Editing a nanobody against the ATP synthase epsilon subunit

The starting design was a 125-residue nanobody (VHH) that sat with its CDR2 and CDR3 loops against a patch of strands and loops on its target, the F0F1 ATP synthase epsilon subunit from an Omnitrophica bacterium. All structures and binding effects here are computed estimates, and it would take experiments to confirm them.

Target sequence: MEPFYELKVLTPKGAVYAGQVIHALVPAEDGFIGVLANHAPYVSSSSGGRFEVRERNDHLIKFRAGAGFFEVANNQATFFTQTWEPL

Starting nanobody: QVQLQESGGGLVQAGGSLRLSCAASGRTFSIRVMGWFRQAPGKEREFVATIVIPLGSTYYTDSVKGRFTISRDNAKNTVYLQMNSLKPDDTAVYYCAAGKRLSGPPIDEDKYDYWGQGTQVTVSS

Co-folded model of the target and the binder:
Amino acid sequence: MEPFYELKVLTPKGAVYAGQVIHALVPAEDGFIGVLANHAPYVSSSSGGRFEVRERNDHLIKFRAGAGFFEVANNQATFFTQTWEPL
Amino acid sequence: QVQLQESGGGLVQAGGSLRLSCAASGRTFSIRVMGWFRQAPGKEREFVATIVIPLGSTYYTDSVKGRFTISRDNAKNTVYLQMNSLKPDDTAVYYCAAGKRLSGPPIDEDKYDYWGQGTQVTVSS
Repeated sequence: MEPFYELKVLTPKGAVYAGQVIHALVPAEDGFIGVLANHAPYVSSSSGGRFEVRERNDHLIKFRAGAGFFEVANNQATFFTQTWEPL
Repeated sequence: QVQLQESGGGLVQAGGSLRLSCAASGRTFSIRVMGWFRQAPGKEREFVATIVIPLGSTYYTDSVKGRFTISRDNAKNTVYLQMNSLKPDDTAVYYCAAGKRLSGPPIDEDKYDYWGQGTQVTVSS
């Protein structure tokens, strides 16, 4: 069983993504980071950009994200952003 | 450009409680994270608890989970550390710290730019 974590993406209009993911490529303060399950606590501002999600079913989904904040701890991740668009 | 003032330390018997306060002054609008570190005699300073201001998220070191609670007064630039069920191992100088950026693990000292002078907490058996 491949380890996974919960990811939510929130905008001022509400939740725009929620799912169980095995990996995310996140546009963080100092560049892109890859986030796997069991990641240590991490918090960053984001200028936005490409955001990629690999779900438990191995489906890869790509998005364009606006600026915001990302946090992960205890296999719970949240990305707060102004905009969220499928690619 | 930010000054931090701790208060609330003191001597308490094991099992007791204390509440620490940290008041921030100066350019406080730039603060993104505030928290507490502690240093026991002969040990390196260690992370205790922090709050991420834009998100409201809190983080704790394992040895204090369930006993310590960090909170922030939204109307004031003040954070609190409620310390319950205190143990002699909690004896340390407690430092308030604040950081301007969210750029990595909030448990790491290098994410904090401003530091208070510290307040002594002594827990007797």

Numbering runs sequentially along each chain and follows no antibody scheme. The nanobody's CDR3 lay along the target's P41–S45 stretch, with backbone hydrogen bonds from L102 to target S45 and from G104 to target V43. Its P105 and P106 rested against target Y42, and its R101 formed a salt bridge with target E29. In CDR2, V52 touched target V43, P54 and L55 covered target F69, and S57 and Y59 hydrogen-bonded to target E71. Every edit below is to the nanobody.

Design 1. P106→L/I107→D made predicted binding much weaker than in the starting design. In CDR3, P106 had nestled against target P41, Y42 and V43, while I107 had no consistent contact. The variant could not be placed on the target with confidence, so there were no new contacts to read. Exchanging a rigid proline and adding a charge next door may have unsettled the loop.

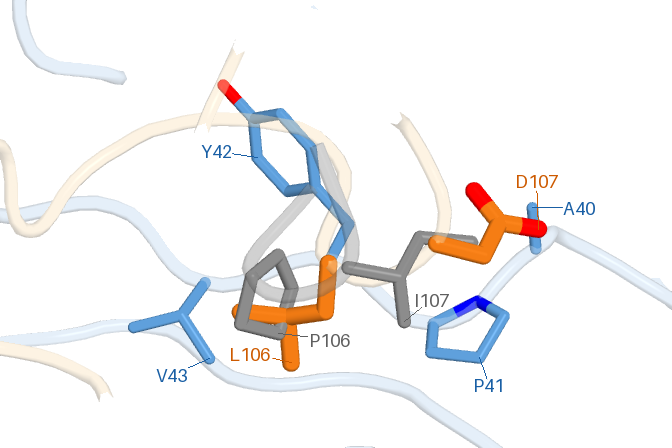
P106→L/I107→D near target A40, P41, Y42 and V43, with old side chains in gray, new ones in orange and target residues in blue. In every panel, a dashed line is a polar contact in that particular model; the discussion ignores those that don't recur across predictions.

Design 2. With Y59→N/P105→L/I107→D, the modelled interaction got far weaker. The Y59 ring in CDR2 had lain against target P41 and V43 while hydrogen-bonding to E71, and P105 had touched target Y42. Asparagine has much less reach and surface than tyrosine, but with no reliable pose and three simultaneous edits, the loss could not be pinned on it.

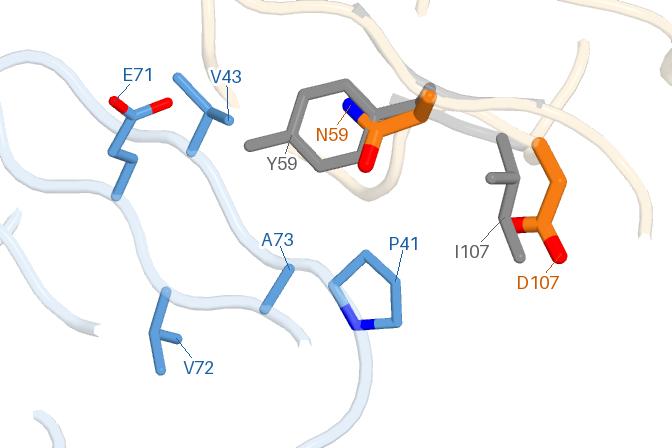
Y59→N/I107→D, overlaid on the earlier design's pose, near target P41, V43, E71 and A73.

Design 3. S57→T was predicted to bind more weakly than the starting design. Threonine kept the hydrogen bond that this CDR2 serine made to target E71, yet over in CDR3, P105 lost its contact with target Y42. The added methyl group may have nudged the way the nanobody sat, though the local contacts showed no obvious fault.

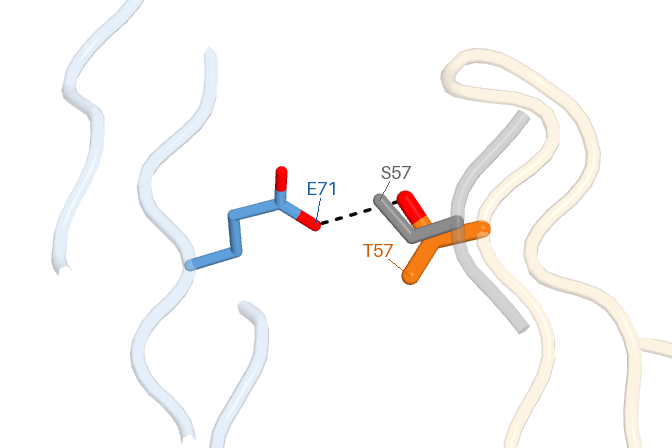
S57→T beside target E71.

Design 4. Y59→N/L102→F/P105→L sharply reduced predicted binding. L102 had fitted against target V43, S44 and F69, Y59 had bridged target P41, V43 and E71, and P105 had met target Y42. No trustworthy arrangement emerged after the edits. Because both loops had changed together, the result said little about any single side chain.

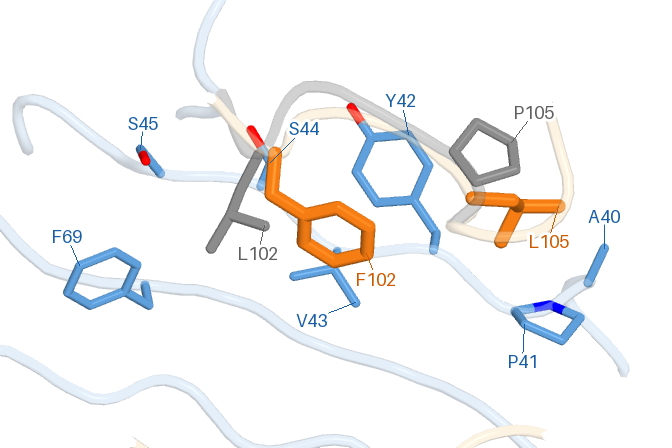
L102→F/P105→L, overlaid on the earlier design's pose, near target Y42, V43, S44, S45 and F69.

Design 5. P54→W was predicted to be very harmful. The compact CDR2 proline had leaned on target F69, and with tryptophan there the nanobody had no well-defined position. An aromatic partner for F69 sounds attractive, but the indole was perhaps too bulky for the space, or the loop may have missed proline's stiffness.

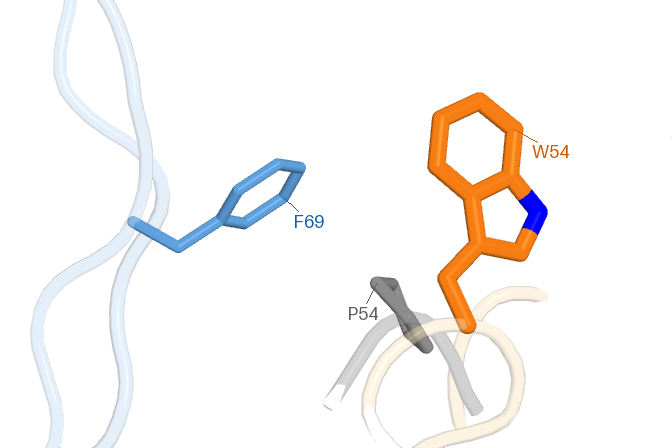
P54→W next to target F69.

Design 6. Predicted binding was much weaker after G104→L. This CDR3 glycine had paired its backbone with that of target V43, and the leucine variant could not be docked convincingly. Glycine lets two backbones approach closely and adopts angles that other residues find costly, so a side chain here probably either collided with the target or distorted the loop.

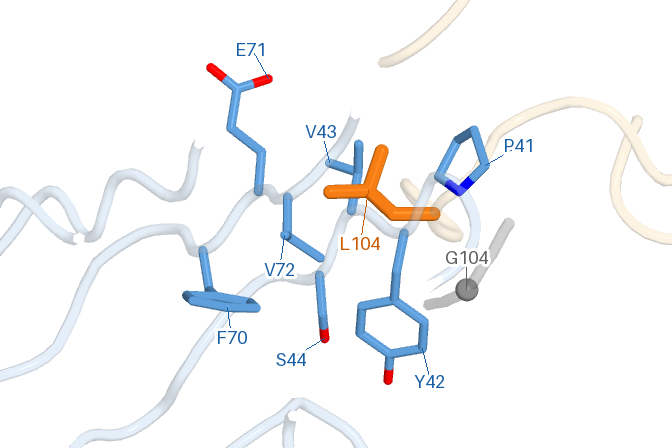
G104→L, overlaid on the earlier design's pose, near target Y42, V43, S44 and E71.

Design 7. V52→E/P54→V/L102→D was predicted to bind far more weakly, and the starting design remained the best design so far. The original three side chains had together covered target V43 and F69, and the variant's placement was uncertain. A likely cause was the arrival of two carboxylates on a greasy patch close to the acidic target E71, although no edit was tested separately.

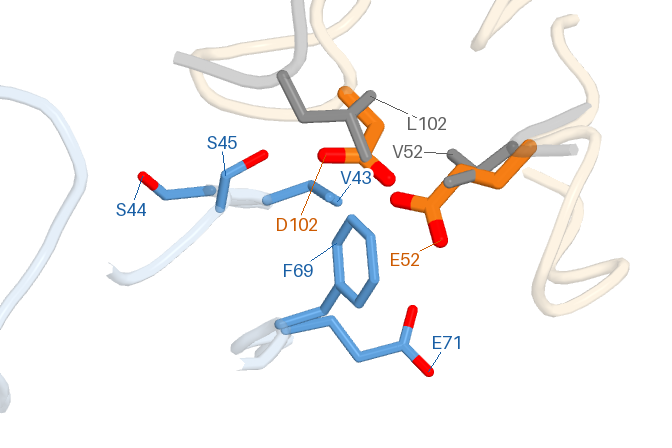
L102→D/V52→E, overlaid on the earlier design's pose, near target V43, S44, F69 and E71.

Design 8. With G99→R/P106→L/I107→D, predicted binding was stronger than in the starting design. L106 kept the contacts with target P41, Y42 and V43 and added a backbone hydrogen bond to P41, using an amide hydrogen that proline lacks. D107 now touched target P41 as well. Elsewhere, framework K65 gained a hydrogen bond to target N74, S103 gained one to target E29, and Y59 pressed against target E71. Meanwhile P54 left target F69, and L55 left target E71 and F80. The only difference from design 1 was R99, which therefore mattered in this combination despite merely grazing target V43. Its contacts did not explain the effect; it may have helped to shape CDR3. All three edits were carried forward.

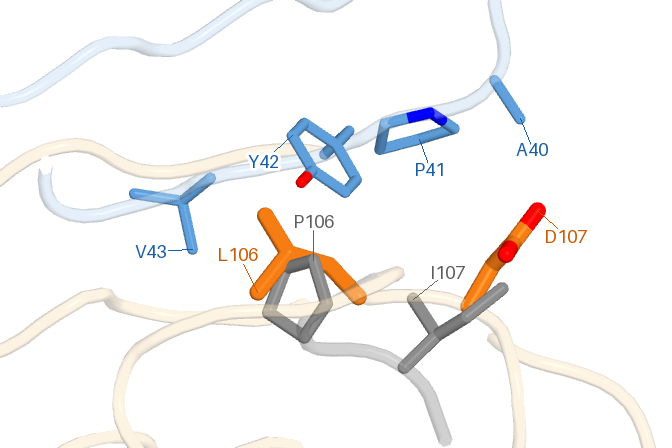
P106→L/I107→D near target A40, P41, Y42 and V43.

Design 9. L55→R/R99→F/L102→I greatly reduced predicted binding relative to design 8. There, L55 and L102 had both touched target F69, and R99 had only brushed target V43. The new variant found no dependable pose. Putting a charge beside F69, branching the side chain next to the backbone at 102 and removing the arginine at 99 were all plausible causes.

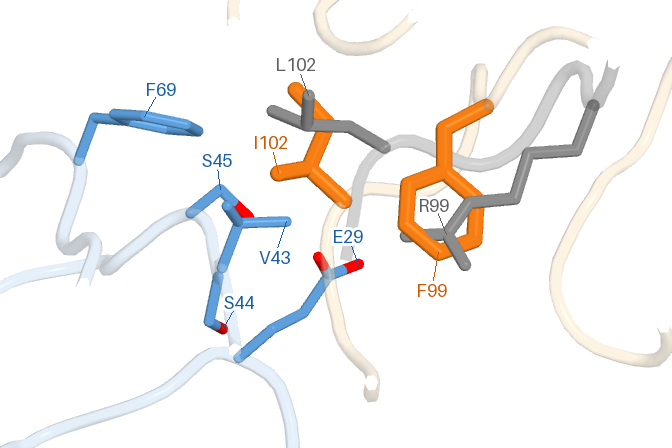
L102→I/R99→F near target E29, V43, S44, S45 and F69.

Design 10. P54→I/L102→F was predicted to bind more tightly than design 8. P54 had been out of regular contact, whereas I54 reached target F69. L102 had been touching only F69, whereas F102 spread across target V43, S44, S45 and F69. Y59 stopped pressing against target E71. Fuller hydrophobic coverage around F69 probably accounted for the gain, with isoleucine a more modest addition than the tryptophan of design 5. The credit could not be split between the edits, and both were kept.

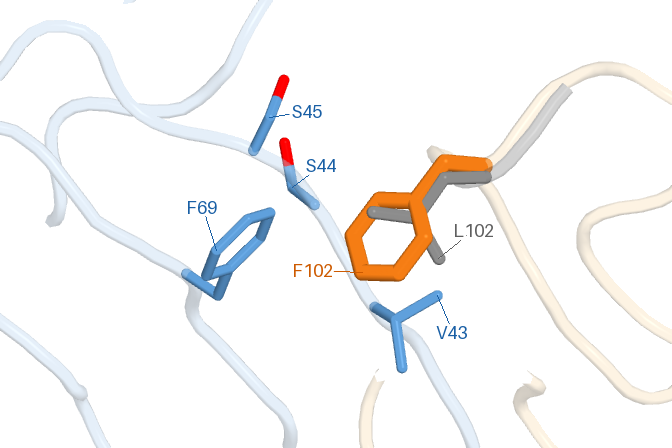
L102→F against target V43, S44, S45 and F69.

Design 11. The modelled interaction got stronger with P105→L, compared with design 10. Both proline and leucine contacted target Y42, so the gain did not come from a new partner. Leucine may have covered the aromatic ring better or let CDR3 relax. The same edit had appeared in designs 2 and 4, a reminder that a combination can hide a useful change. This became the best design so far.

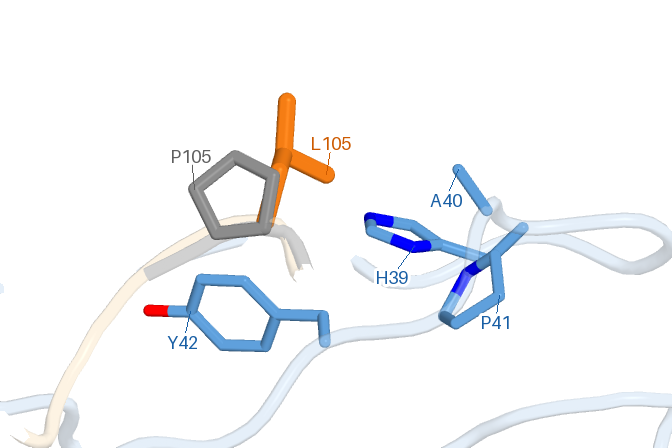
P105→L near target H39, A40, P41 and Y42.

Design 12. L105→I/L106→Y left predicted binding much weaker than in design 11. I105 still touched target Y42 and also reached A40. Y106 retained the backbone hydrogen bond to target P41 and the contacts with P41, Y42 and V43. These contacts did not account for the drop, which may have reflected a strained fit against the same neighbors.

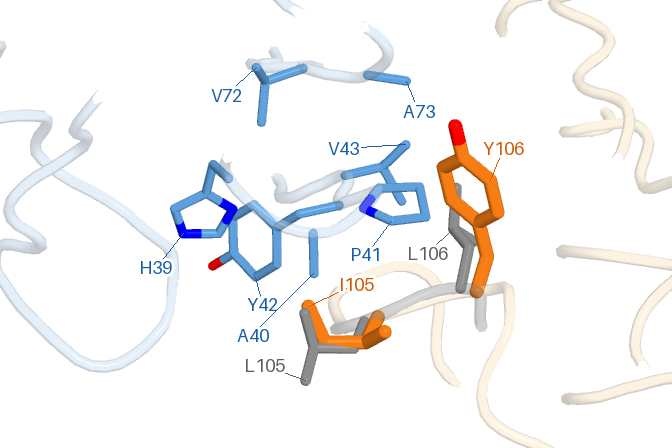
L106→Y/L105→I near target A40, P41, Y42 and V43.

Design 13. After R32→Q/I53→L/Y59→N, predicted binding was essentially unchanged. Positions 32 in CDR1 and 53 in CDR2 had no lasting target contact before or after. Y59 had touched target P41 and A73 and hydrogen-bonded to E71, while N59 kept only the P41 contact. The tyrosine's extra interactions thus seemed dispensable in this background, unless the other edits compensated. Design 11 stayed the best design so far.

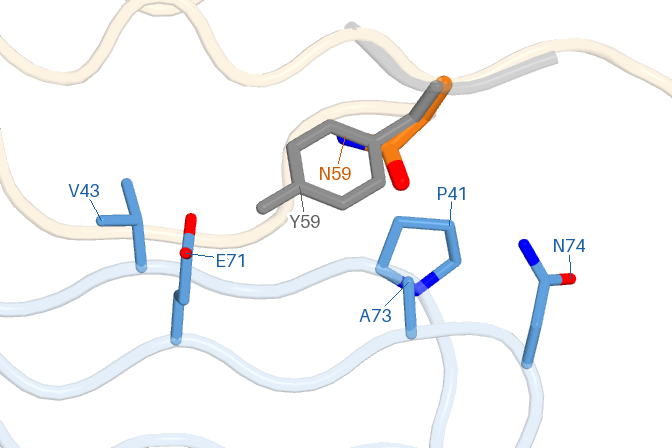
Y59→N near target P41, V43, E71 and A73.

Design 14. F102→Y was predicted to be harmful. Tyrosine met the same target residues as phenylalanine (V43, S44, S45 and F69), but L106 lost touch with target Y42. The added hydroxyl gained no hydrogen bond, so it may have been costly to bury or have shifted CDR3 a little.

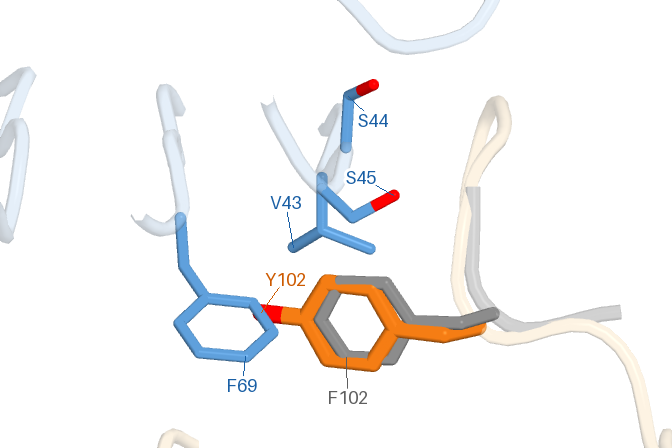
F102→Y against target V43, S44, S45 and F69.

Design 15. Restoring the original residue with L106→P made predicted binding far weaker than in design 11. L106 had lain against target P41, Y42 and V43 and donated a backbone hydrogen bond to P41; the proline variant had no credible pose. Proline cannot donate that bond, and although it had sat here in the starting design, the edited loop had apparently come to depend on leucine.

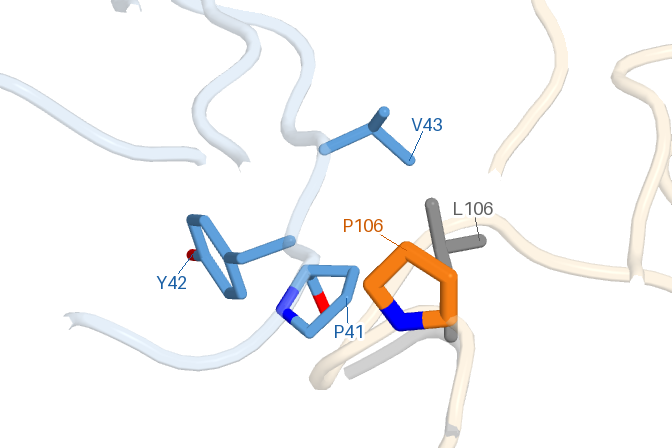
L106→P, overlaid on the earlier design's pose, near target P41, Y42 and V43.

Design 16. L106→Y on its own was predicted to bind much more weakly. Leucine's snug position against target P41, Y42 and V43 gave way to an uncertain placement, and this edit alone could have explained design 12. Tyrosine can still donate the backbone hydrogen bond, so the site probably also selected for side-chain size and shape.

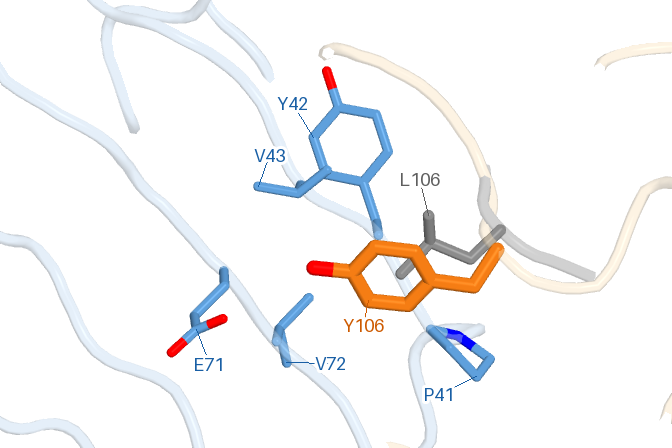
L106→Y near target P41, Y42, V43 and E71.

Design 17. Y59→R/R101→M/D107→G strongly reduced predicted binding compared with design 11. R59 replaced tyrosine's hydrogen bond to target E71 with a salt bridge and stayed against A73, but no longer touched P41. L55 gained contacts with target F69 and F80. However, M101 gave up arginine's salt bridges with target E29 and D30, and G107 lost the contact with target P41. Losing the charge pairing at that acidic loop was a plausible cause, though it was not isolated.

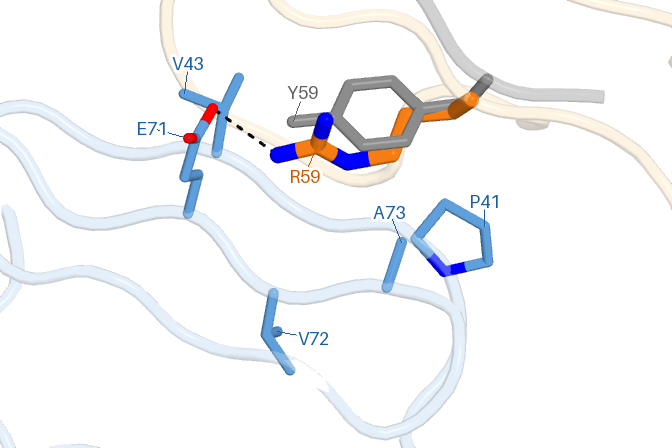
Y59→R near target P41, V43, E71 and A73.

The best design overall was design 11, which carried P54→I/G99→R/L102→F/P105→L/P106→L/I107→D. Its modelled interface was confident, and its predicted binding was far stronger than that of the starting design.

Final nanobody: QVQLQESGGGLVQAGGSLRLSCAASGRTFSIRVMGWFRQAPGKEREFVATIVIILGSTYYTDSVKGRFTISRDNAKNTVYLQMNSLKPDDTAVYYCAARKRFSGLLDDEDKYDYWGQGTQVTVSS

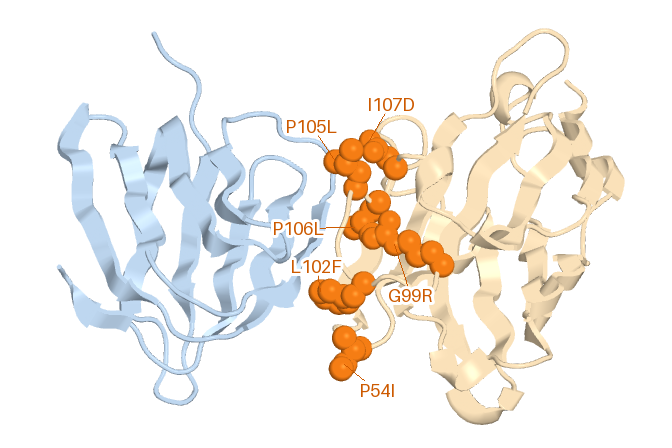
The whole final complex, with the target in pale blue, the nanobody in pale orange and the side chains that differ from the start as orange spheres.

For this target, the predictions favor a CDR3 that follows the target's P41–S45 stretch closely. That means glycine at nanobody position 104 for backbone pairing with target V43, and leucine at 106 to hydrogen-bond to target P41 while fitting against P41, Y42 and V43. They also favor leucine at 105 on target Y42 and phenylalanine at 102 across target V43–S45 and F69. R99 helped alongside L106 and D107, apparently indirectly, and I54 came in with F102 but had no steady contact in the final model.

Around this core, the favored design matched the target's polar rim with R101 at E29 and D30, S103 at E29, S44 and S45, S57 and Y59 at E71, and K65 at N74. Of these nanobody residues, Y59 appeared replaceable, at least by asparagine in one combination. The predictions argue against tryptophan at 54, threonine at 57, tyrosine at 102, a bulky side chain at 104, and tyrosine or a return to proline at 106. On the less direct evidence of combined edits, they also discourage placing charges on the target's V43/F69 patch or removing the positive charge facing its E29 and D30.